# Antibody Variants at the Surface of a DUF370 Protein

A lysine set in a loop is the landmark of this site on the DUF370 domain-containing protein from Eubacteriales. Near it lie a largely hydrophobic strand and several helices. The binder is an antibody Fv. All structures and binding verdicts here come from computation, not experiment.

Target sequence: MILHIGAREMVFLKDIVAIIRYEGLSQSKDGKSYLGELKAQNHLVDISGGRPSSLVVLKDGRCYLSAISAPTLLHRYEEGGLLDGDEQL

Starting design: VH: QVQLVQSGAEVKKPGASVKLSCKASGFTFTNYYLSWVRQAPGQGLEWMGEIDLGSGSTNYAQKFQGRVTITADTSTSTAYMELSSLRSEDTAVYYCARQDPPAVRSENYYILRSGPSWGQGTLVTVSS VL: DIQMTQSPSSLSASVGDKVTITCHASQGIIIILAWYQQKPGKAPKPLIYAASNLESGVPSRFSGGGSGADYTLTISSLQPEDFATYYCQQDLRLPLTFGQGTKVEIK

The predicted pose of the binder on its target:
């Protein structure tokens, strides 16, 4: 089962640790520190085109900044992460 | 109901290998990760590694890289952990644990895991 | 690797006492932290996930909190069955790591 997270990127559902609202992260001290650590470690992949809306956290430590909102990604996740025109669920 | 039933206790000499099993029931085996965690007598918990039961892909803690091999047999719904070049400090109870399904949290629209389901544990004694 | 340090290593308390255990991560883990209870001879039992969410069947006297790198487990009114060792674990990043444990003894 895979989830489309924008910019033609896809991840396996069972590898996702969390999907987080970017606004909440960017406005808190702890969130800013976490984002800074990700950048310093080269673990942050920005696929948002400069307009981040969500952070997708993977178990291997990689994180994607996506332009797709956290509620939208969560909705897709709950529906089984369908690929475009491919599979049920 | 989810069950993880582990193989029986083992006694080994230093330098030998041990292969433990974890037979699963009550869930679709290939949909989950399964991990191995050990606990030396009187000590804390130590994560050793995991396997994607569907793909066979593994991740190991650096401390065990090169000594641990985690495998699975989907036809018998059984996971295995083999630890080689045993030493006295490898004496421990070894647990298998299934990662529980992702839990959904609405507070910040993020998905978090609930705690795993554990096997009963297997004592491995390495005596010199 | 993310190191988890618990405090205290052990404590003694009376039935009815409020007990607080702390867990410090070597870097921020954004509430992706679990708590486990383990009684002698038994496998660990999950208590809390995502820092503050009770696992099914866990009594409401248990609660969790914290953010960033610093987290707490609280037992609001200690009961005799709460004699156990408690572990925190970060679940953010492989390798998964546990605190060293906190042994709670009932006077």
């Amino acid at each position: 089962m895979i989830l489309h997270i924008g910019a033609r990127e896809m991840v396996f559902l069972k590898d996702i640790v969390a999907i987080i609202r970017y606004e909440g992260l960017s406005q808190s001290k702890d969130g800013k520190s976490y984002l800074g650590e990700l950048k310093a470690q080269n673990h942050l992949v920005d696929i948002s085109g400069g307009r981040p809306s969500s952070l997708v956290v993977l178990k291997d430590g990689r994180c994607y900044l996506s332009a797709i909102s956290a509620p939208t990604l969560l909705h897709r996740y709950e529906e089984g992460g369908l690929l475009d025109g491919d599979e049920q669920l | 109901q989810v069950q993880l039933v582990q193989s029986g206790a083992e006694v080994k000499k230093p330098g030998a290998s041990v292969k433990l099993s974890c037979k699963a029931s009550g869930f679709t085996f290939t949909n989950y990760y399964l991990s191995w965690v050990r606990q030396a007598p009187g000590q804390g918990l130590e994560w050793m590694g995991e396997i994607d039961l569907g793909s066979g892909s593994t991740n190991y803690a650096q401390k065990f890289q090169g000594r641990v091999t985690i495998t699975a047999d989907t036809s018998t719904s059984t996971a295995y952990m083999e630890l080689s070049s045993l030493r006295s400090e490898d004496t421990a109870v070894y647990y298998c644990a299934r990662q529980d399904p992702p839990a959904v949290r609405s507070e910040n629209y993020y998905i978090l895991r609930s705690g795993p389901s554990w096997g009963q544990g297997t004592l491995v004694t390495v005596s010199s | 690797d993310i190191q988890m340090t618990q405090s205290p290593s052990s404590l003694s308390a009376s039935v009815g006492d409020k007990v607080t255990i702390t867990c410090h991560a070597s870097q921020g883990i954004i509430i992706i932290l679990a708590w486990y209870q383990q009684k002698p001879g038994k496998a660990p039992k999950p208590l809390i996930y995502a820092a503050s969410n009770l696992e099914s069947g866990v009594p409401s006297r248990f609660s969790g909190g914290g953010s960033g790198a610093d987290y707490t487990l609280t037992i609001s009114s200690l009961q005799p069955e709460d004699f156990a060792t408690y572990y925190c674990q970060q679940d953010l990043r492989l390798p998964l790591t546990f605190g060293q444990g906190t042994k709670v003894e009932i006077k």

Numbering runs sequentially along each chain and follows no antibody scheme. Binder residues are marked heavy or light, and the residues they contact belong to the target. In the starting model, heavy Glu50 pairs with the landmark Lys59, heavy Asp52 pairs with Lys14, and CDR-H3 runs along the target strand from Val17 to Arg21. Each candidate is made from, and compared with, the best design so far.

## Candidate 1

The mutations are heavy Tyr33Pro + Glu50Leu + Tyr110Glu + Leu112Val. Heavy Tyr33 lies against Lys14 and Lys59 and hydrogen-bonds to Asp15, while heavy Glu50 forms a salt bridge with Lys59. Heavy Tyr110 holds Ile19 by packing and a backbone hydrogen bond, and heavy Leu112 grazes Val17 and Ala18.

The candidate is predicted to bind worse. Heavy Glu110 gains a salt bridge with Arg21, but heavy Pro33 and Leu50 scarcely reach the lysines. Losing an aromatic face and a counter-charge there probably outweighs the gain.

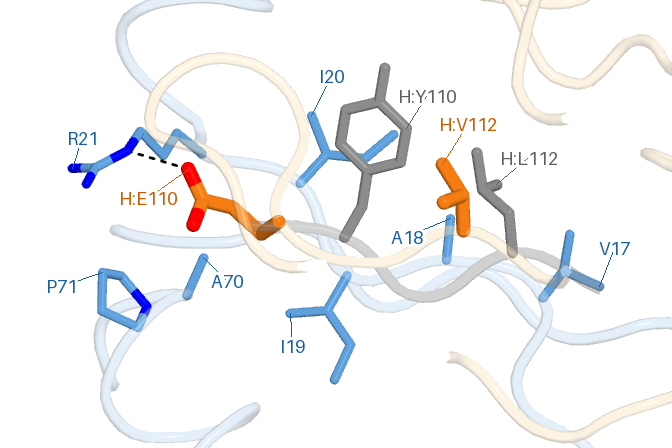
Heavy Tyr110Glu + Leu112Val beside target Val17 to Arg21, with old side chains gray, new ones orange and target residues blue. In every panel, a dashed line is a polar contact in that particular model; only those that persist from model to model count as bonds in the text.

## Candidate 2

Heavy Glu50Asp + Tyr110Asn + Ile111Val and light Ile32Trp come together. Heavy Glu50 and Tyr110 engage Lys59 and Ile19, heavy Ile111 brushes Val17 and Ala18, and light Ile32 rests on Val17.

By the model, this variant is far less likely to bind. It cannot be placed reliably on the target, so no contacts explain the result. A shorter acid might miss Lys59, or tryptophan might crowd Val17.

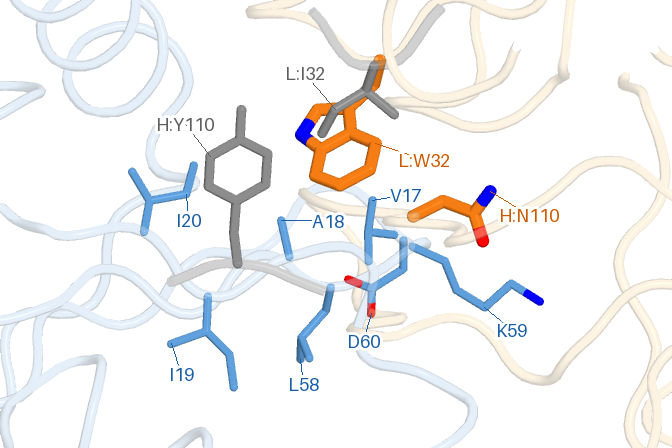
Heavy Tyr110Asn and light Ile32Trp, superimposed on the earlier pose, near target Val17 to Ile20 and Leu58 to Asp60.

## Candidate 3

In heavy Asn31Lys + Arg113Lys, the asparagine only skims Lys14. The arginine lies on Val17, close to the like charge of Lys59.

The pair is predicted to be helpful and is carried forward. Both new lysines make only faint contact, but heavy Asn108 gains a hydrogen bond to Arg21 and heavy Ile111 a backbone bond to Ile19. Heavy Lys113 is not seen close to Lys59, so reduced repulsion may contribute.

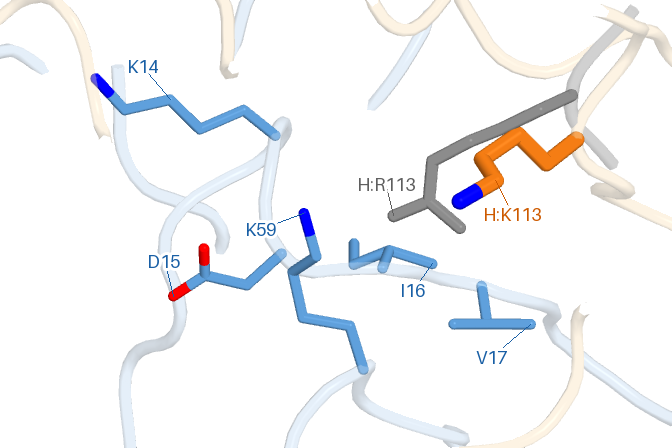
Heavy Arg113Lys with target Lys14 to Val17 and Lys59.

## Candidate 4

Heavy Gly54Glu + Ala103Ile + Arg105Lys alters a glycine at the fringe of Lys14 and two CDR-H3 residues without stable target contacts.

The result is inferior by the score. Heavy Glu54 forms a salt bridge with Lys14, while the other two remain off the target. The bonds from heavy Asn108 to Arg21 and heavy Ile111 to Ile19 disappear, so a shift in the loop may cancel the benefit of the new charge pair.

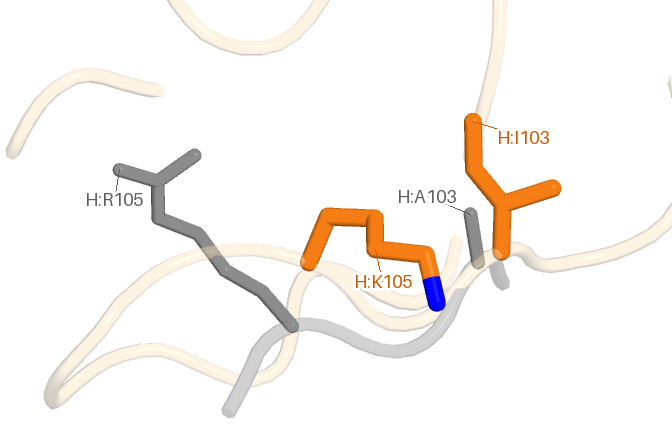
Heavy Ala103Ile + Arg105Lys, with no target residue near enough to draw.

## Candidate 5

This candidate combines heavy Tyr33Phe + Asp52His + Ile111Val with light Arg93Leu. Heavy Tyr33 hydrogen-bonds to Asp15, heavy Asp52 pairs with Lys14, and light Arg93 bonds to Gln41. Heavy Ile111 now contacts Ile19, Leu74 and Tyr77.

Predicted binding is much worse, and the model finds no dependable arrangement of the complex. Removing a hydroxyl, an acid and a guanidinium together may cost too many polar anchors, though none can be singled out.

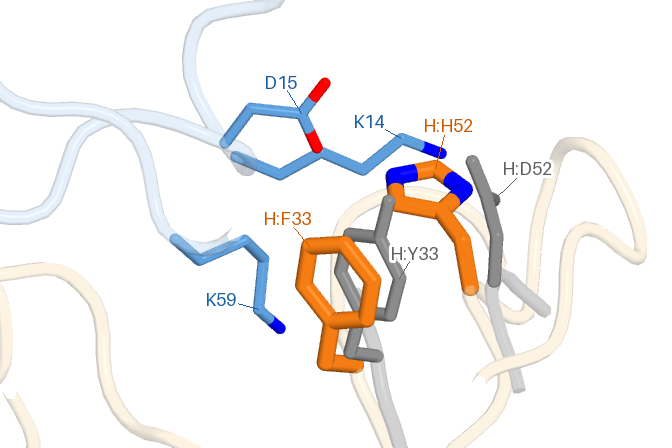
Heavy Tyr33Phe + Asp52His, overlaid on the earlier pose, with target Lys14, Asp15 and Lys59.

## Candidate 6

Heavy Ala103Ile + Arg105Lys returns without the mutation at heavy position 54. Neither original residue keeps hold of the target.

The pair is predicted to be harmful. Heavy Ile103 now covers Leu74, Tyr77 and Glu78, and heavy Lys105 forms a salt bridge with Glu78. However, heavy Pro102 leaves Tyr77, heavy Val104 leaves Leu74, and heavy Asn108 loses a bond to Arg21. The loop appears to trade contacts more than add them.

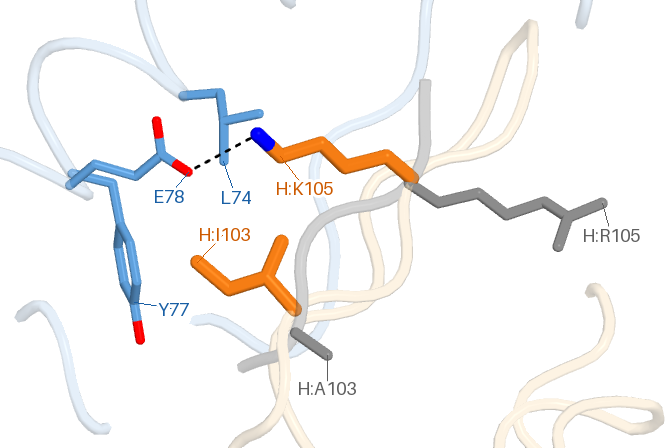
Heavy Ala103Ile + Arg105Lys beside target Leu74, Tyr77 and Glu78.

## Candidate 7

Light Ile32Val + Leu92Tyr changes the residues resting on Val17 and Tyr34, respectively.

The score rates it greatly inferior. Light Val32 keeps its contact, and light Tyr92 adds a hydrogen bond to Tyr34 and packing against Val57. These local gains do not explain the decline, but CDR-H3 also rearranges, and heavy Ile111 loses its backbone bond to Ile19.

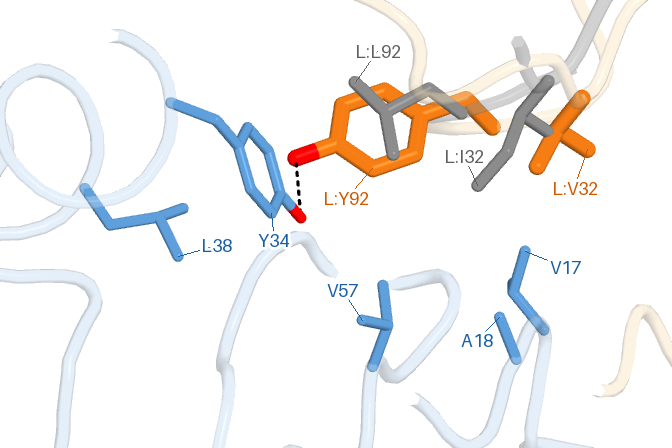
Light Ile32Val + Leu92Tyr among target Val17, Ala18, Tyr34, Leu38 and Val57.

## Candidate 8

Heavy Arg105Lys + Tyr109Ile is joined by light Ile30Val + Asp91Tyr. Heavy Arg105 has no lasting partner, heavy Tyr109 lies on Ile20, light Ile30 lies on Tyr34, and light Asp91 just reaches Val17.

This design is more likely to bind, by the model, and all four mutations are kept. Heavy Lys105 meets Leu74 and pairs with Glu78, while the other three preserve their predecessors' contacts. Heavy Tyr110 and Leu112 gain packing on Ile19 and Ile16. A better-seated loop and the removal of an acid beside nonpolar Val17 are both plausible causes.

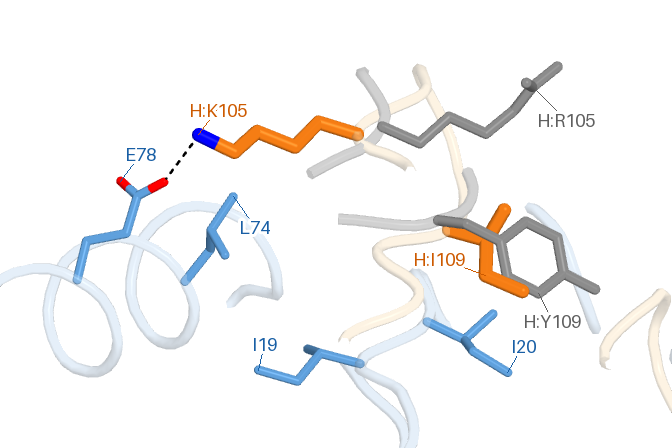
Heavy Arg105Lys + Tyr109Ile with target Ile19, Ile20, Leu74 and Glu78.

## Candidate 9

The next set is heavy Arg98Asn + Tyr110Trp and light Tyr91Met. Heavy Arg98 is off the target and light Tyr91 grazes Val17. Heavy Tyr110 bonds to the Ile19 backbone and nestles among Ile19, Ala70, Pro71 and Leu74.

The set is predicted to be very harmful. Heavy Trp110 retains those contacts and adds Arg21, while heavy Thr30 loses a backbone bond to Lys14. So small a change hardly accounts for the result, and the other two positions may matter for loop shape.

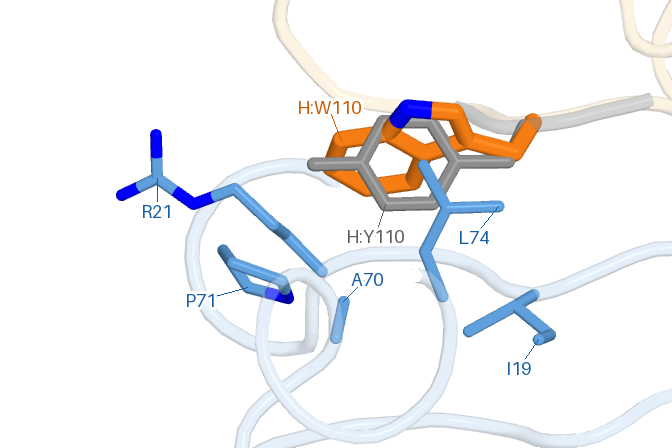
Heavy Tyr110Trp with target Ile19, Arg21, Ala70, Pro71 and Leu74.

## Candidate 10

Light Gly28Ser + Leu92Tyr replaces a glycine at the edge of Tyr34 and Glu37 and the leucine against Tyr34.

The variant is predicted to bind far worse. Light Tyr92 again engages Tyr34 and Val57, but light Ser28 has no stable contact. Hydrogen bonds from light Gln27 to Gln41 and light Ser67 to Asp30 vanish, suggesting that the light chain sits less well.

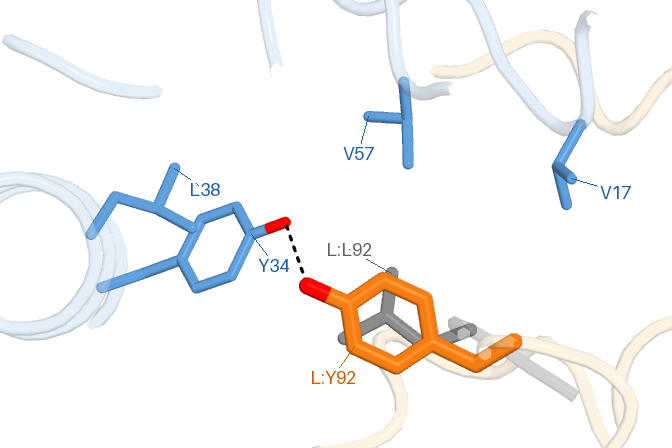
Light Leu92Tyr near target Val17, Tyr34, Leu38 and Val57.

## Candidate 11

Heavy Tyr33Trp + Pro101Phe accompanies light Gly28Arg. Heavy Tyr33 touches Lys14, Asp15 and Lys59, heavy Pro101 has no steady partner, and light Gly28 skims Tyr34 and Glu37.

The model makes binding much less likely. Heavy Trp33 keeps the tyrosine's contacts, heavy Phe101 reaches Lys14, and light Arg28 pairs with Asp30. Yet heavy Lys105 releases Glu78 and heavy Glu107 releases Arg21, so the added bulk may displace CDR-H3.

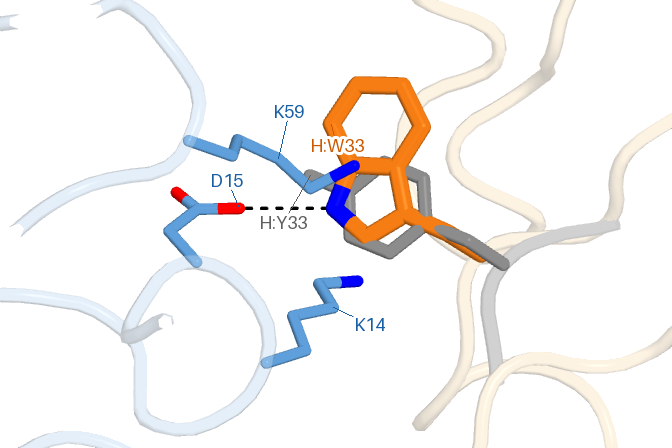
Heavy Tyr33Trp with target Lys14, Asp15 and Lys59.

## Candidate 12

Heavy Pro101Ile + Ala103Ile + Pro116Tyr changes three CDR-H3 residues, none in stable contact with the target.

The candidate is far superior by the score and becomes the best design so far. Heavy Ile103 spreads over Leu74, Tyr77 and Glu78, and heavy Lys113 gains a bond to the Ile16 backbone. Heavy Ile101 and Tyr116 stay off the target. Since Ala103Ile also appears in two unsuccessful candidates, its value seems to depend on context. Replacing two prolines may free the loop to fit the helix.

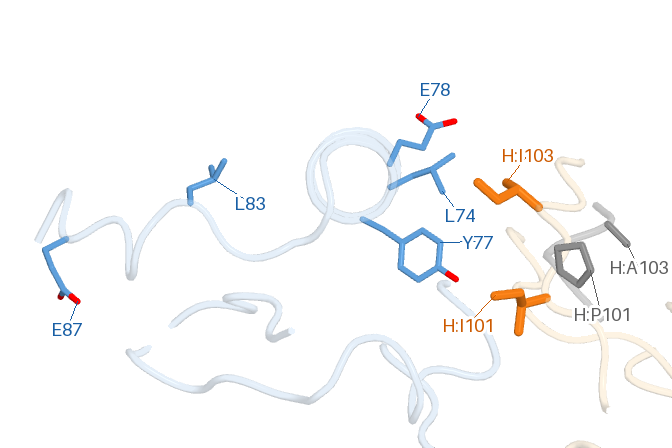
Heavy Pro101Ile + Ala103Ile near target Leu74, Tyr77, Glu78, Leu83 and Glu87.

## Candidate 13

In light Leu92Tyr + Arg93Gln, the leucine now sits loosely among Val17, Tyr34 and Val57 to Lys59. The arginine bonds to Gln41 and lies on Gly61.

Binding is predicted to be worse. Light Tyr92 makes its usual contacts with Tyr34 and Val57. Light Gln93 stays on Gly61 but lacks the Gln41 bond, and heavy Ile109 slips off Ala18. Either loss could contribute.

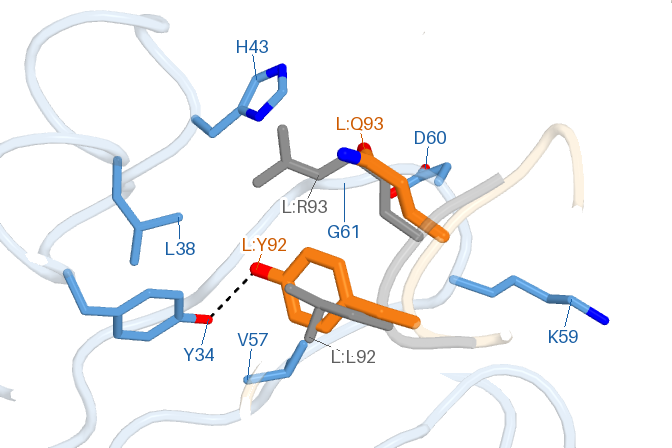
Light Leu92Tyr + Arg93Gln with target Tyr34, His43, Val57 and Lys59 to Gly61.

## Candidate 14

Heavy Glu107Asp is combined with light Tyr91Trp + Leu92Tyr + Leu94Ile. Heavy Glu107 has a backbone bond to Arg21, light Tyr91 and Leu92 make glancing contacts around Val17, and light Leu94 holds Lys59 through both backbone and side chain.

This combination is inferior by the score. Light Ile94 preserves the hold on Lys59 and light Trp91 remains marginal, but heavy Asp107 loses the Arg21 bond. Light Tyr92 bonds to Tyr34 while light Gln27 and Gly28 lose their hydrogen bonds. The tyrosine has now accompanied four declines, which suggests a poor fit, although it is never tested alone.

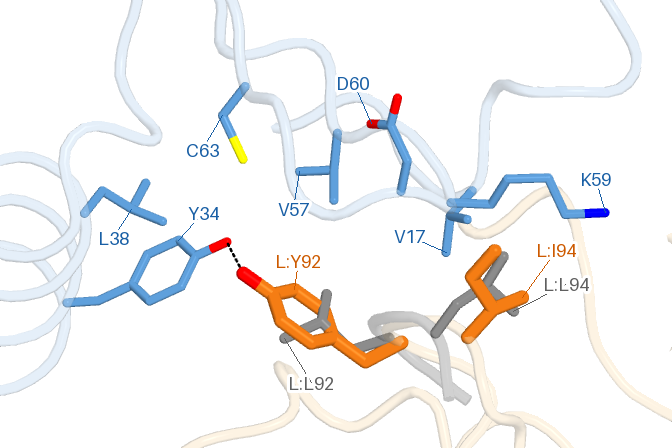
Light Leu92Tyr + Leu94Ile near target Val17, Tyr34, Val57 and Lys59.

## Candidate 15

Heavy Ile103Val and light Gly28Arg replace the isoleucine on Leu74, Tyr77 and Glu78 and the glycine whose backbone bonds to Glu37.

The pair is predicted to be harmless but no improvement, and is not kept. Heavy Val103 retains only Leu74. Light Arg28 forms salt bridges with Asp30 and Glu37, while light Ser67 loses its bond to Asp30. The gains and losses may cancel.

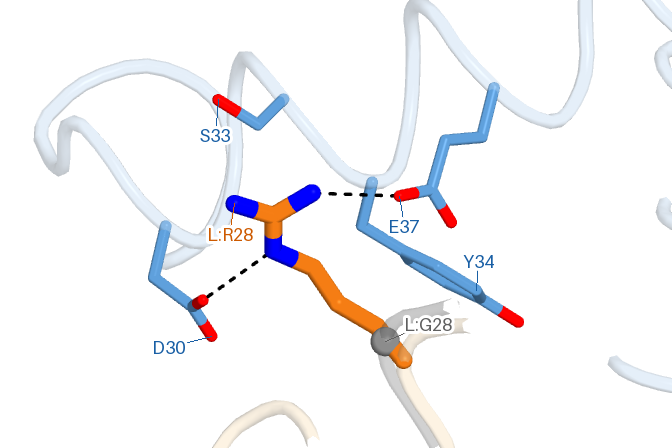
Light Gly28Arg with target Asp30, Ser33, Tyr34 and Glu37.

## Candidate 16

Heavy Ile109Asn and light Tyr91Gly remove an isoleucine seated on Ala18 and Ile20 and a tyrosine bordering Val17.

The variant is far less likely to bind, by the model. Heavy Asn109 only brushes Ile19 and Ile20, as might be expected of a polar amide facing a nonpolar strand. Light Gly91 remains marginal, and the missing ring may also leave a gap within the antibody.

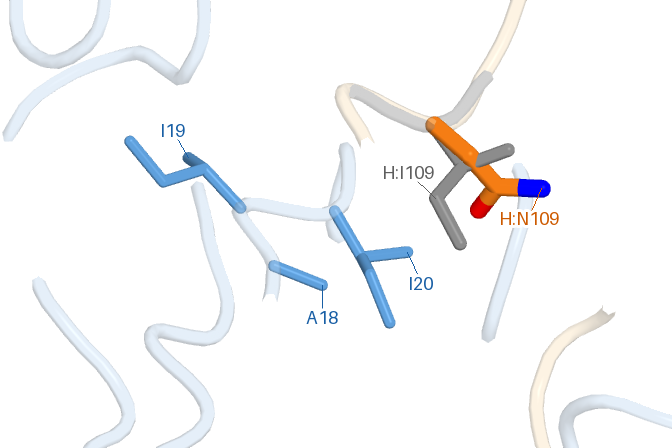
Heavy Ile109Asn beside target Ala18, Ile19 and Ile20.

## Candidate 17

Heavy Ile109Arg + Ile111Val changes the same contact with Ala18 and Ile20, together with an isoleucine that now only grazes Val17 and Ala18.

These mutations are predicted to be severely harmful. Heavy Val111 touches what the isoleucine did, but heavy Arg109 gives up the packing on the strand, and heavy Ile103 loses Leu74. Together with the asparagine variant, this suggests that heavy position 109 needs a hydrophobic side chain.

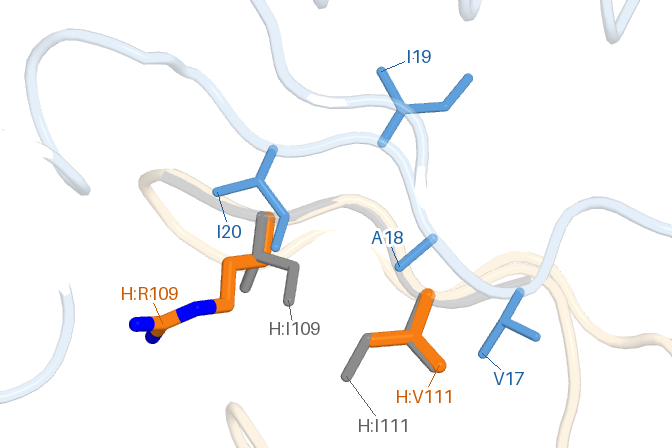
Heavy Ile109Arg + Ile111Val along target Val17 to Ile20.

## What the target asks of a binder

Candidate 12 is the best design overall. It is predicted to bind far better than the start, with a confidently modelled interface. It carries heavy Asn31Lys + Pro101Ile + Ala103Ile + Arg105Lys + Tyr109Ile + Pro116Tyr + Arg113Lys and light Ile30Val + Asp91Tyr.

Final design: VH: QVQLVQSGAEVKKPGASVKLSCKASGFTFTKYYLSWVRQAPGQGLEWMGEIDLGSGSTNYAQKFQGRVTITADTSTSTAYMELSSLRSEDTAVYYCARQDIPIVKSENIYILKSGYSWGQGTLVTVSS VL: DIQMTQSPSSLSASVGDKVTITCHASQGIVIILAWYQQKPGKAPKPLIYAASNLESGVPSRFSGGGSGADYTLTISSLQPEDFATYYCQQYLRLPLTFGQGTKVEIK

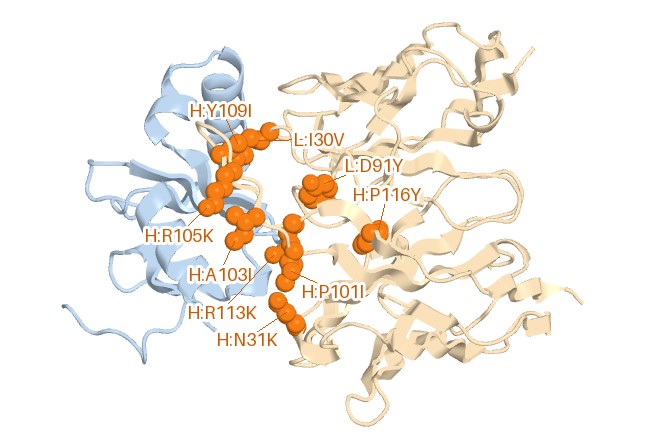
The final complex, with the target pale blue, the binder pale orange and side chains that differ from the start as orange spheres.

The predictions favor a CDR-H3 that pairs its backbone with target Val17, Ile19 and Arg21, through heavy Leu112, Tyr110 and Asn108. Hydrophobic side chains at heavy 109, 110 and 112 cover that strand and the neighboring helix. On the helix, heavy Ile103 lies over Leu74 and Tyr77, and heavy Lys105 answers Glu78, a pair favored only with other mutations present.

At target Lys14 and Lys59, the favored designs keep the acids heavy Asp52 and Glu50, with heavy Tyr33 against both lysines and bonded to Asp15. The light chain supplies aliphatic residues at 30, 32 and 94 for target Tyr34, Val17 and Lys59, and Arg93 for Gln41.

Although no mutation is tested alone, the predictions argue against polar or charged residues at heavy 109, tyrosine at light 92, and stripping the polar partners from the two target lysines. They also give little reward to a new salt bridge or a larger ring when established contacts are lost alongside it.